# Substitutions in a minibinder against ribosomal protein uL23

A tryptophan on a β-strand is the landmark of this site on large ribosomal subunit protein uL23 from Candidatus Uhrbacteria. The site also takes in lysine-rich loops and helices bearing hydrophobic side chains and an arginine.

Target: MAPRAREDKTFLKGALLHPVITEKSSILQAQNQYVFAVDHKANKLVIARAVENVYGIKPVAVRVSWVQGKIRVRGRRHGKTPNWKKAIVTLPQGKTITVAEGV

Starting binder, 74 residues: MSERQRRRLPEFYDRFNEGMEELEERYGIEEALALAGEIYLEIMRDYGPEDEELLRQAFAEYMEFYREYARSLQ

Backbone model:
């Protein structure tokens, strides 16, 4: 039988773009909450399944919100970073995940 | 496409995703997919003709995403 689960897991993995590592997100990790940038099309259910697929832990809650891009000005040049979608994932008590490369 | 229209996509995404979440939780993803067009049409009542092509394209992208999602759950 073809390994369909591997192809399915590739889609779910793609919904989690990368962890967000900041002072605020590091404080949240002490409260068992983890921050990710996610595919803008992904809803809370998709994200929960993606986290379980990638880390093996089913979240107890997922919250999502939009983050506005920043306007960058350098001399007379203007640019705006893209808007992006943030997910805050709460894990069960006693469960942790390692976010970011090599951590 | 105007800057105003580009700012409207997150509003559409949020409303569409909320509808899909509710339907998936109550009836499962296959039923949510079958009813997704009705969510889209309800949302579109709040938009004018100037937004129609942009939002139709966004809906098509979302339907492709949700079909792939549903397949990943099998």
């Amino acid at each position: 039988m073809a390994p369909r689960a591997r192809e399915d897991k590739t889609f779910l993995k793609g919904a989690l773009l990368h962890p967000v590592i900041t002072e605020k997100s590091s404080i949240l990790q002490a409260q068992n909450q983890y921050v990710f940038a996610v595919d803008h099309k992904a809803n809370k259910l998709v994200i929960a399944r993606a986290v379980e697929n990638v880390y093996g832990i089913k979240p107890v809650a997922v919250r999502v919100s939009w983050v506005q891009g920043k306007i960058r000005v350098r001399g007379r040049r203007h640019g705006k970073t893209p808007n992006w979608k943030k997910a805050i994932v709460t894990l069960p008590q006693g469960k942790t995940i390692t976010v970011a490369e090599g951590v | 496409m105007s800057e105003r229209q580009r700012r409207r996509l997150p509003e559409f995404y949020d409303r569409f995703n909320e509808g899909m979440e509710e339907l998936e939780e109550r009836y499962g993803i296959e039923e949510a997919l079958a009813l997704a067009g009705e969510i889209y049409l309800e949302i579109m009542r709040d938009y004018g003709p100037e937004d129609e092509e942009l939002l139709r394209q966004a809906f098509a992208e979302y339907m492709e995403f949700y079909r792939e999602y549903a397949r990943s759950l099998q």

The binder meets the target with helices 1 and 3. Each variant makes one substitution in the incumbent, the best design so far. All structures and binding changes here are computed, and none has been confirmed by measurement.

## 1. Leu73→Asp

According to the prediction, Leu73→Asp binds far worse than the starting design. Leucine, near the end of helix 3, rests against the target's Arg49. Aspartate might in principle pair with that arginine, but the variant has no reliable pose, suggesting that nonpolar contact matters more here.

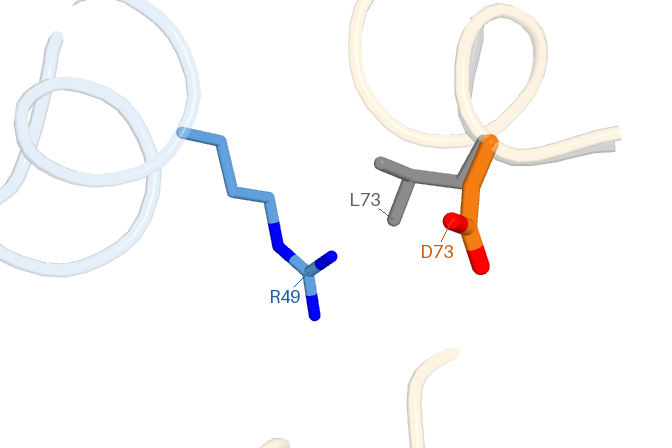
Leu73→Asp overlaid on the incumbent's pose by target Arg49, with the old side chain gray, the new one orange and target residues blue. Throughout, dashed lines are the polar contacts of just the one model drawn; the discussion ignores those that don't recur across predictions.

## 2. Glu21→Leu

The modeled change is Glu21→Leu, and it appears to impair binding severely. From helix 1, glutamate lies against the target's Asn43 and Lys44 and hydrogen-bonds to the Lys44 backbone. Leucine's side chain cannot make that bond, which may be why no dependable complex emerges.

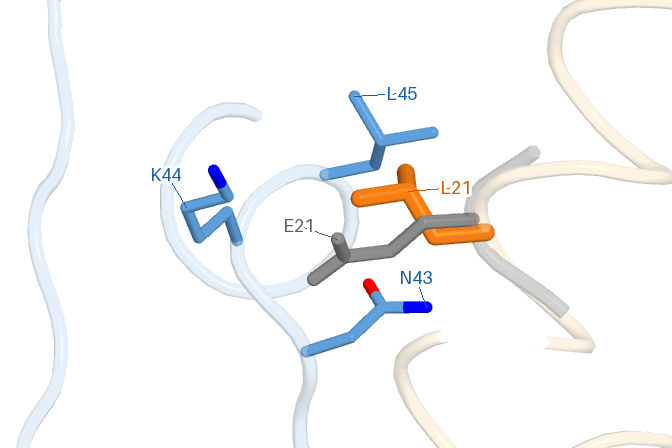
Glu21→Leu overlaid near target Asn43, Lys44 and Leu45.

## 3. Tyr69→Arg

Following Tyr69→Arg, the target is expected to be bound far less well. This helix 3 tyrosine contacts the target's Phe11, Leu12, Val46 and Arg49, and also hydrogen-bonds to Arg49. Arginine would bring positive charge to a greasy patch beside another arginine, and the placement becomes uncertain.

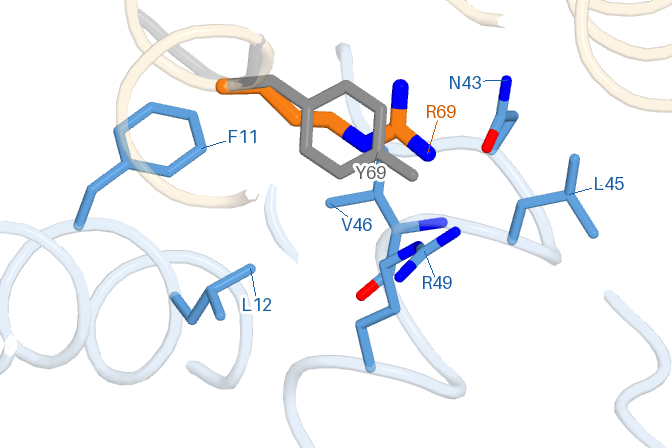
Tyr69→Arg overlaid among target Phe11, Leu12, Val46 and Arg49.

## 4. Leu73→Phe

Leu73→Phe appears detrimental to predicted binding. The ring still touches the target's Arg49, and the binder picks up contacts with Lys41 and Leu12. However, binder Tyr62 loses its hydrogen bond to the target's His40 backbone and its Lys41 contact, while binder Tyr66 loses its bond to Asn43. The bulkier residue may nudge helix 3 out of place.

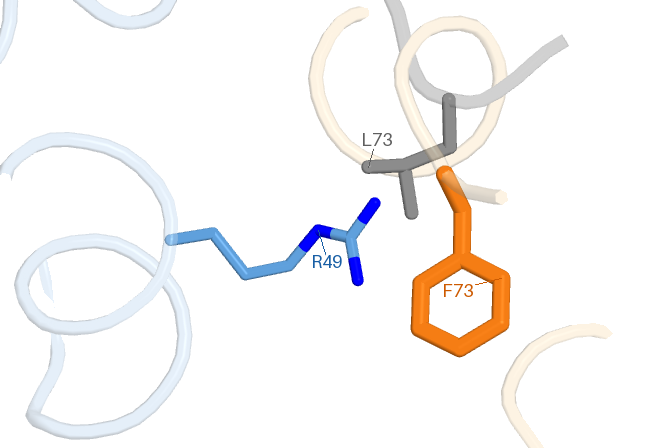
Leu73→Phe beside target Arg49.

## 5. Tyr66→Met

Tyr66→Met on the binder leaves predicted binding about flat. This helix 3 position trades a hydrogen bond to the target's Asn43 for packing against Val46. Binder Tyr13 also reaches the target's Lys41, and binder Tyr62 loses its backbone bond. Gains and losses may cancel, and tyrosine stays.

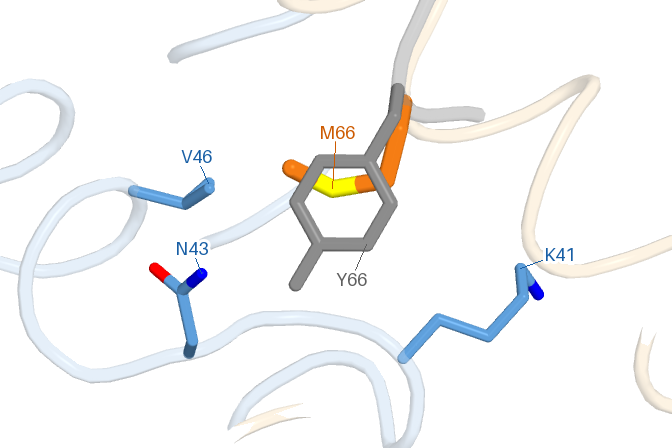
Tyr66→Met near target Lys41, Asn43 and Val46.

## 6. Glu21→Asp

The prediction has Glu21→Asp binding far worse than the incumbent, with no trustworthy pose. Aspartate keeps the charge but is one methylene shorter, so it probably cannot reach the target's Lys44 backbone as glutamate does.

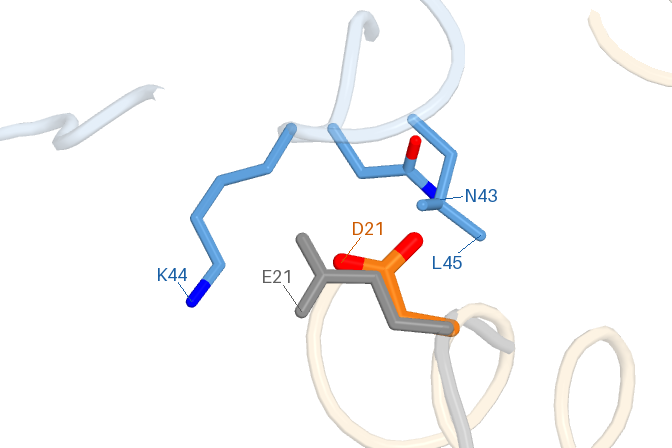
Glu21→Asp overlaid near target Asn43, Lys44 and Leu45.

## 7. Tyr69→Ile

Modeling Tyr69→Ile points to a large loss of binding. The binder no longer settles convincingly on the target. Isoleucine is hydrophobic, but it presumably cannot span the target's Phe11, Leu12 and Val46 as the ring does, and it has no hydroxyl for Arg49.

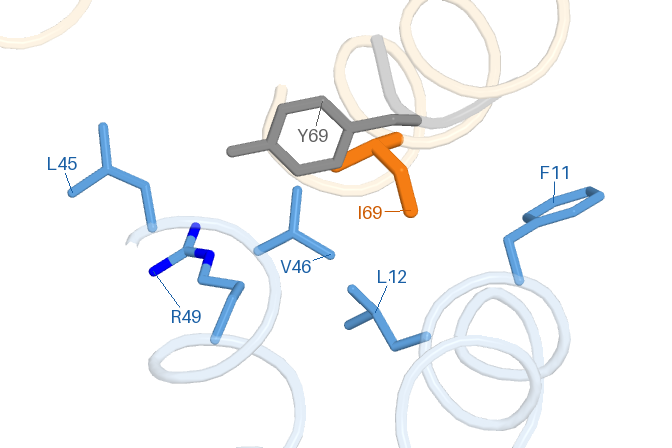
Tyr69→Ile among target Phe11, Leu12, Val46 and Arg49.

## 8. Glu21→Arg

After Glu21→Arg, binding is expected to be much weaker, and the pose is unreliable. The target's Lys44 sits at the start of a helix, where exposed backbone NH groups typically welcome a carboxylate. Arginine has length to spare but the opposite charge.

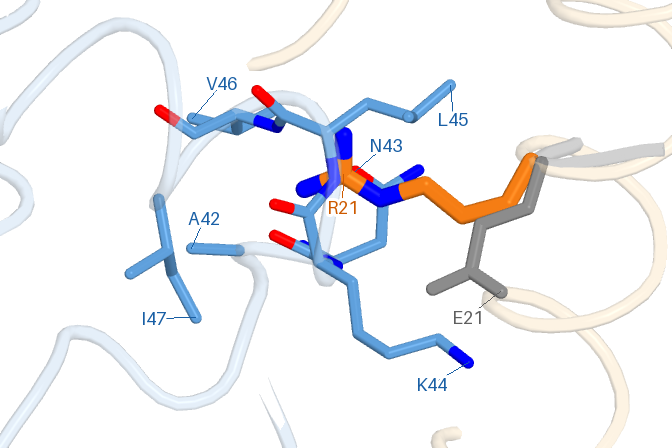
Glu21→Arg overlaid near target Asn43, Lys44 and Leu45.

## 9. Asn17→Asp

Asn17→Asp appears highly beneficial to predicted binding. Both side chains pack from helix 1 against the target's Asn43, but aspartate adds a salt bridge to Lys85. Since the shape hardly changes, charge is the likely cause. This variant becomes the incumbent.

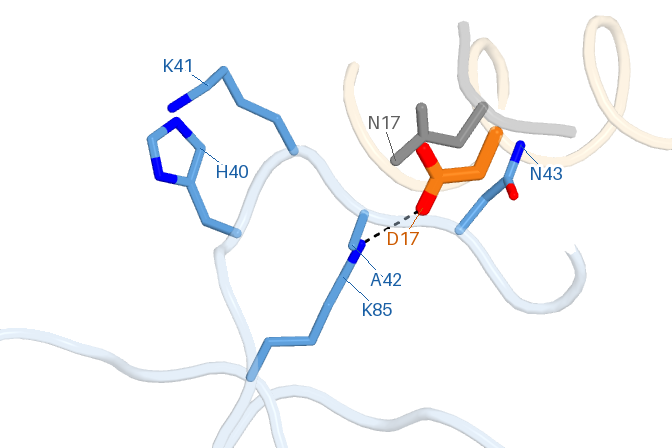
Asn17→Asp near target Asn43 and Lys85.

## 10. Asp17→Val

Asp17→Val sends computed binding sharply down, leaving no credible pose. Valine cannot pair with the target's Lys85, and it puts a branched, nonpolar group beside Asn43. The position seems to need polarity, so aspartate stays.

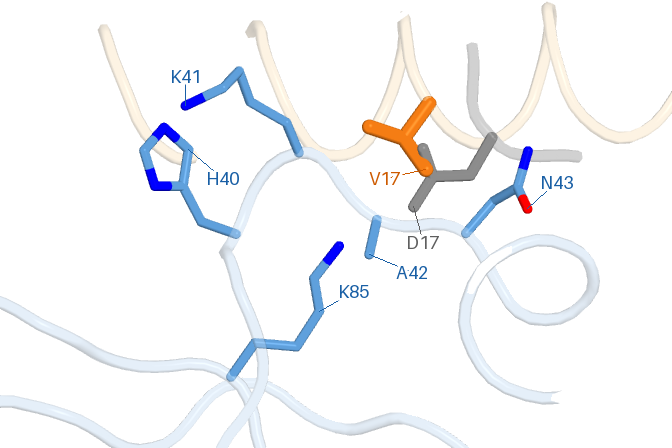
Asp17→Val near target Asn43 and Lys85.

## 11. Tyr69→Ala

By the prediction, Tyr69→Ala binds far worse than the incumbent, and its placement is uncertain. A methyl group can replace neither the ring's packing on the target's Phe11, Leu12 and Val46 nor the hydrogen bond to Arg49. Charged, branched and small replacements all point to a need for tyrosine's size and chemistry.

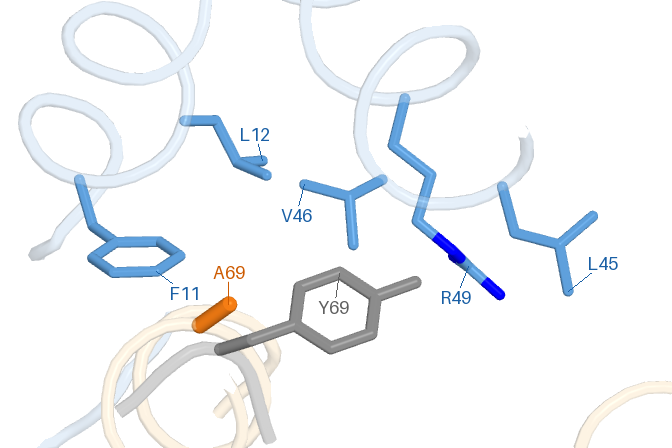
Tyr69→Ala overlaid among target Phe11, Leu12, Val46 and Arg49.

## 12. Phe65→Gln

Here the model takes Phe65→Gln, which appears to weaken binding greatly. In the incumbent, this helix 3 ring nestles among the target's Phe11, Asp39, Lys41, Ala42 and Val46. A flexible, polar glutamine probably fills that space poorly, and no well-defined complex results.

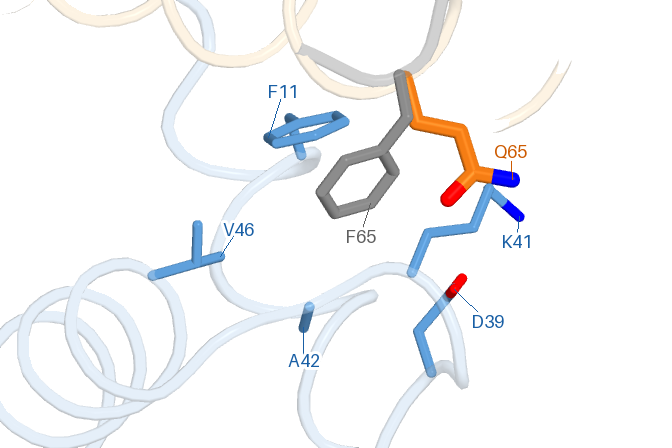
Phe65→Gln overlaid among target Phe11, Lys41, Ala42 and Val46.

## 13. Tyr62→Leu

With Tyr62→Leu, the target is predicted to be bound better. Leucine keeps this helix 3 position against the target's Lys41 but gives up the packing and backbone hydrogen bond at His40. Binder Tyr13 now hydrogen-bonds to His40, and binder Arg6 to the target's Lys80 backbone. The smaller side chain may let helix 1 seat better. This is the new incumbent, and it retains Asp17.

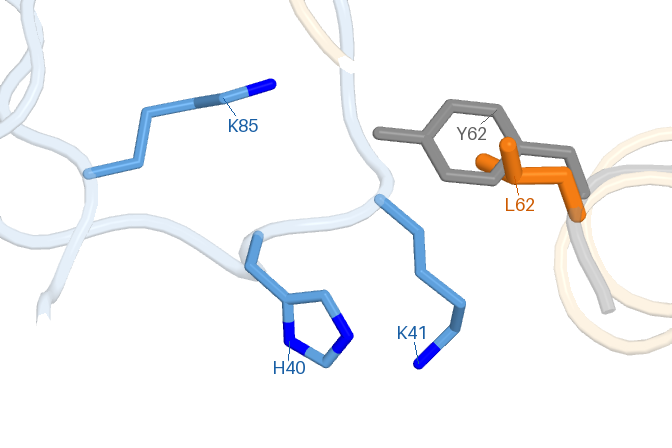
Tyr62→Leu near target His40 and Lys41.

## 14. Phe65→Trp

Phe65→Trp appears very damaging to predicted binding. Tryptophan touches the same target residues as phenylalanine: Phe11, Lys41, Ala42 and Val46. Yet the hydrogen bonds from binder Arg6 and Tyr13 disappear, so the larger ring may prop the interface open.

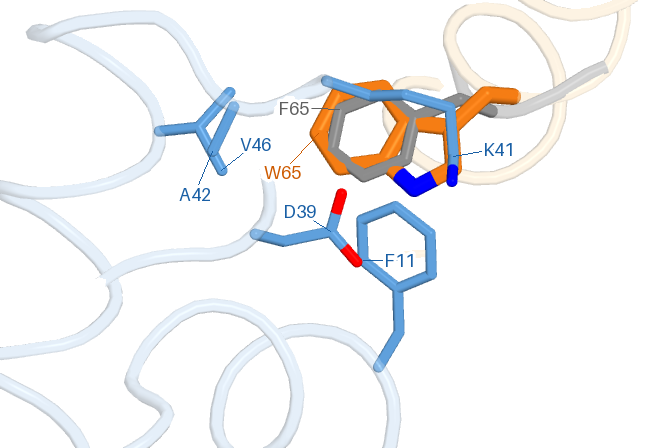
Phe65→Trp among target Phe11, Lys41, Ala42 and Val46.

## 15. Glu25→Gln

Glu25→Gln keeps modeled binding roughly level. Either residue packs from helix 1 against the target's Leu45, so the charge seems dispensable. A salt bridge appears between binder Glu3 and target Lys80 without evident benefit, and the incumbent stands.

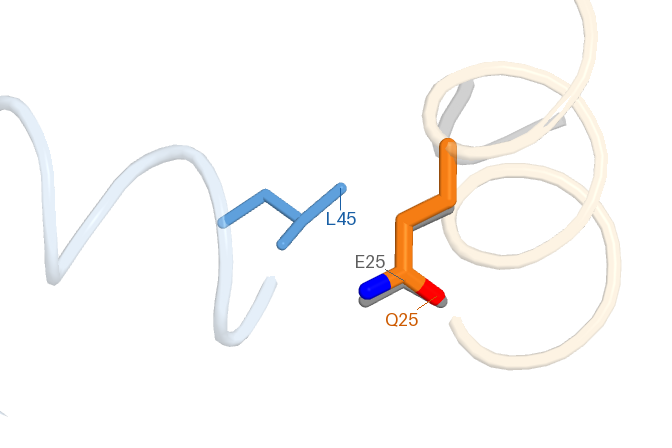
Glu25→Gln beside target Leu45.

## 16. Tyr66→Asp

The prediction puts Tyr66→Asp far below the incumbent, with no dependable pose. Tyrosine both packs against and hydrogen-bonds to the target's Asn43. Methionine was tolerated in the starting design, so the trouble is more likely lost bulk, or a charge near the target's Val46, than the missing bond.

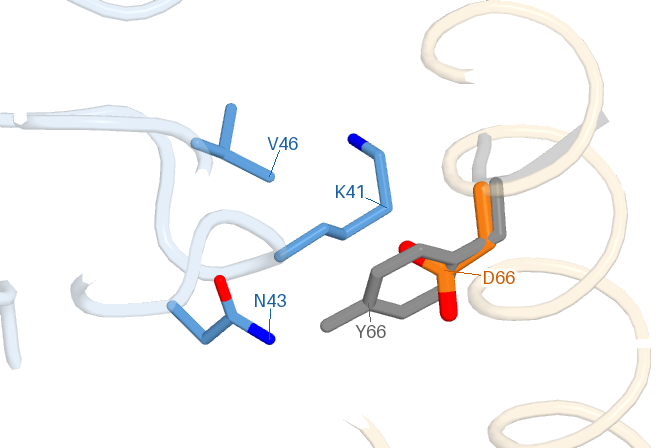
Tyr66→Asp overlaid near target Lys41, Asn43 and Val46.

## 17. Pro10→Asn

When Pro10→Asn is modeled, binding appears essentially unaffected. Asparagine lies against the target's Trp66 as proline does, so this helix 1 contact does not seem to require proline's ring. At the target's Lys80, a salt bridge from binder Glu3 replaces the backbone bond from Arg6. The incumbent stays.

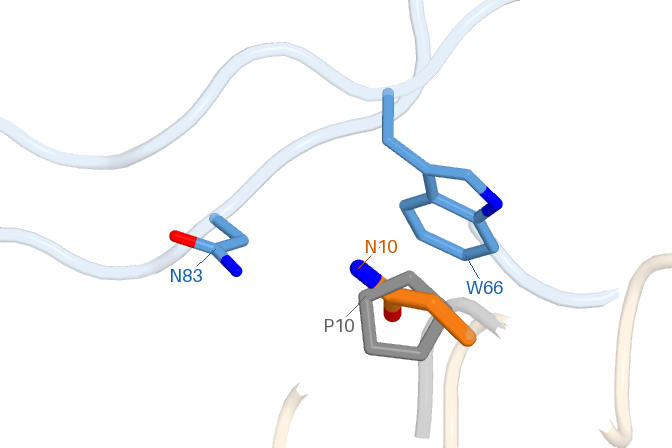
Pro10→Asn near target Trp66 and Asn83.

## 18. Glu24→Phe

Following Glu24→Phe, binding is expected to be weaker. This helix 1 position still contacts the target's Leu45 but loses its salt bridge to Arg49, and binder Arg6 lets go of the Lys80 backbone. A hydrophobic ring apparently does not repay the lost charge pair.

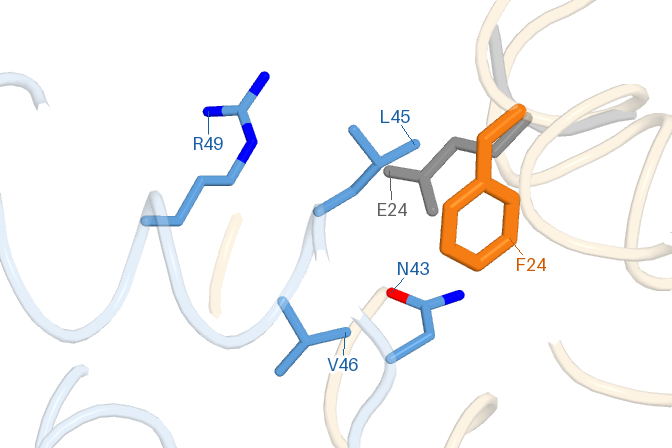
Glu24→Phe near target Leu45 and Arg49.

## 19. Leu73→Pro

Leu73→Pro appears strongly detrimental to predicted binding. Leucine's contact with the target's Arg49 goes, proline finds no lasting partner, and the binder shifts. Binder Glu24, Ser72 and Arg6 lose their respective links to target Arg49, Phe11 and the Lys80 backbone. Proline lacks a backbone NH and probably disturbs the end of helix 3.

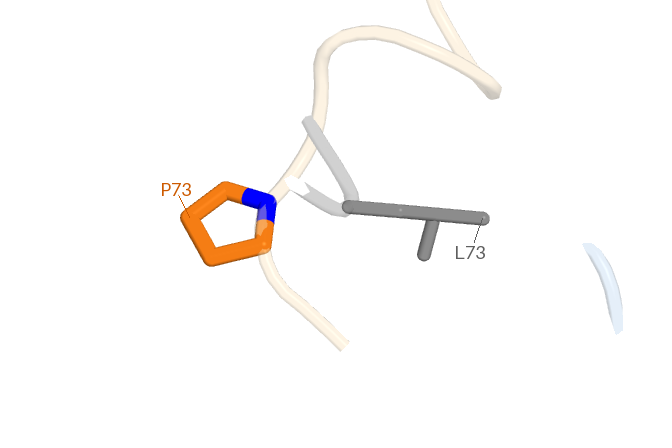
Leu73→Pro with the old binder laid onto the new pose, and no target residue close enough to draw.

## What this target wants from a binder

The best design carries Asn17→Asp and Tyr62→Leu. It is predicted to bind far better than the start, with a confidently modeled interface.

Final binder: MSERQRRRLPEFYDRFDEGMEELEERYGIEEALALAGEIYLEIMRDYGPEDEELLRQAFAELMEFYREYARSLQ

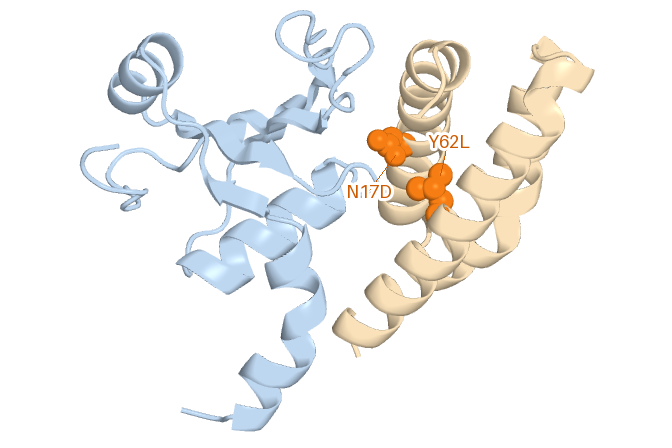
The final complex, with the target pale blue, the binder pale orange and the side chains that differ from the start as orange spheres.

On helix 1, the predictions favor well-placed carboxylates: Asp17 for the target's Lys85, Glu24 for Arg49, and the full reach of Glu21 for the Lys44 backbone. Binder Tyr13 and Asp14 also engage the target's Trp66, though neither was varied.

On helix 3, they favor nonpolar side chains of the right size. Binder Phe65 and Tyr69 cover the target's patch around Phe11 and Val46, while leucines at 62 and 73 rest on Lys41 and Arg49. Position 66 accepts tyrosine or methionine. Back on helix 1, positions 10 and 25 tolerate the polar replacements tried.

The predictions argue against hydrophobic replacements for the acids at 17, 21 and 24, and against shortening Glu21 or reversing its charge. They also disfavor aspartate at 66 or 73, giving up the rings at 65 or 69, bulkier aromatics at 65 or 73, and proline at 73.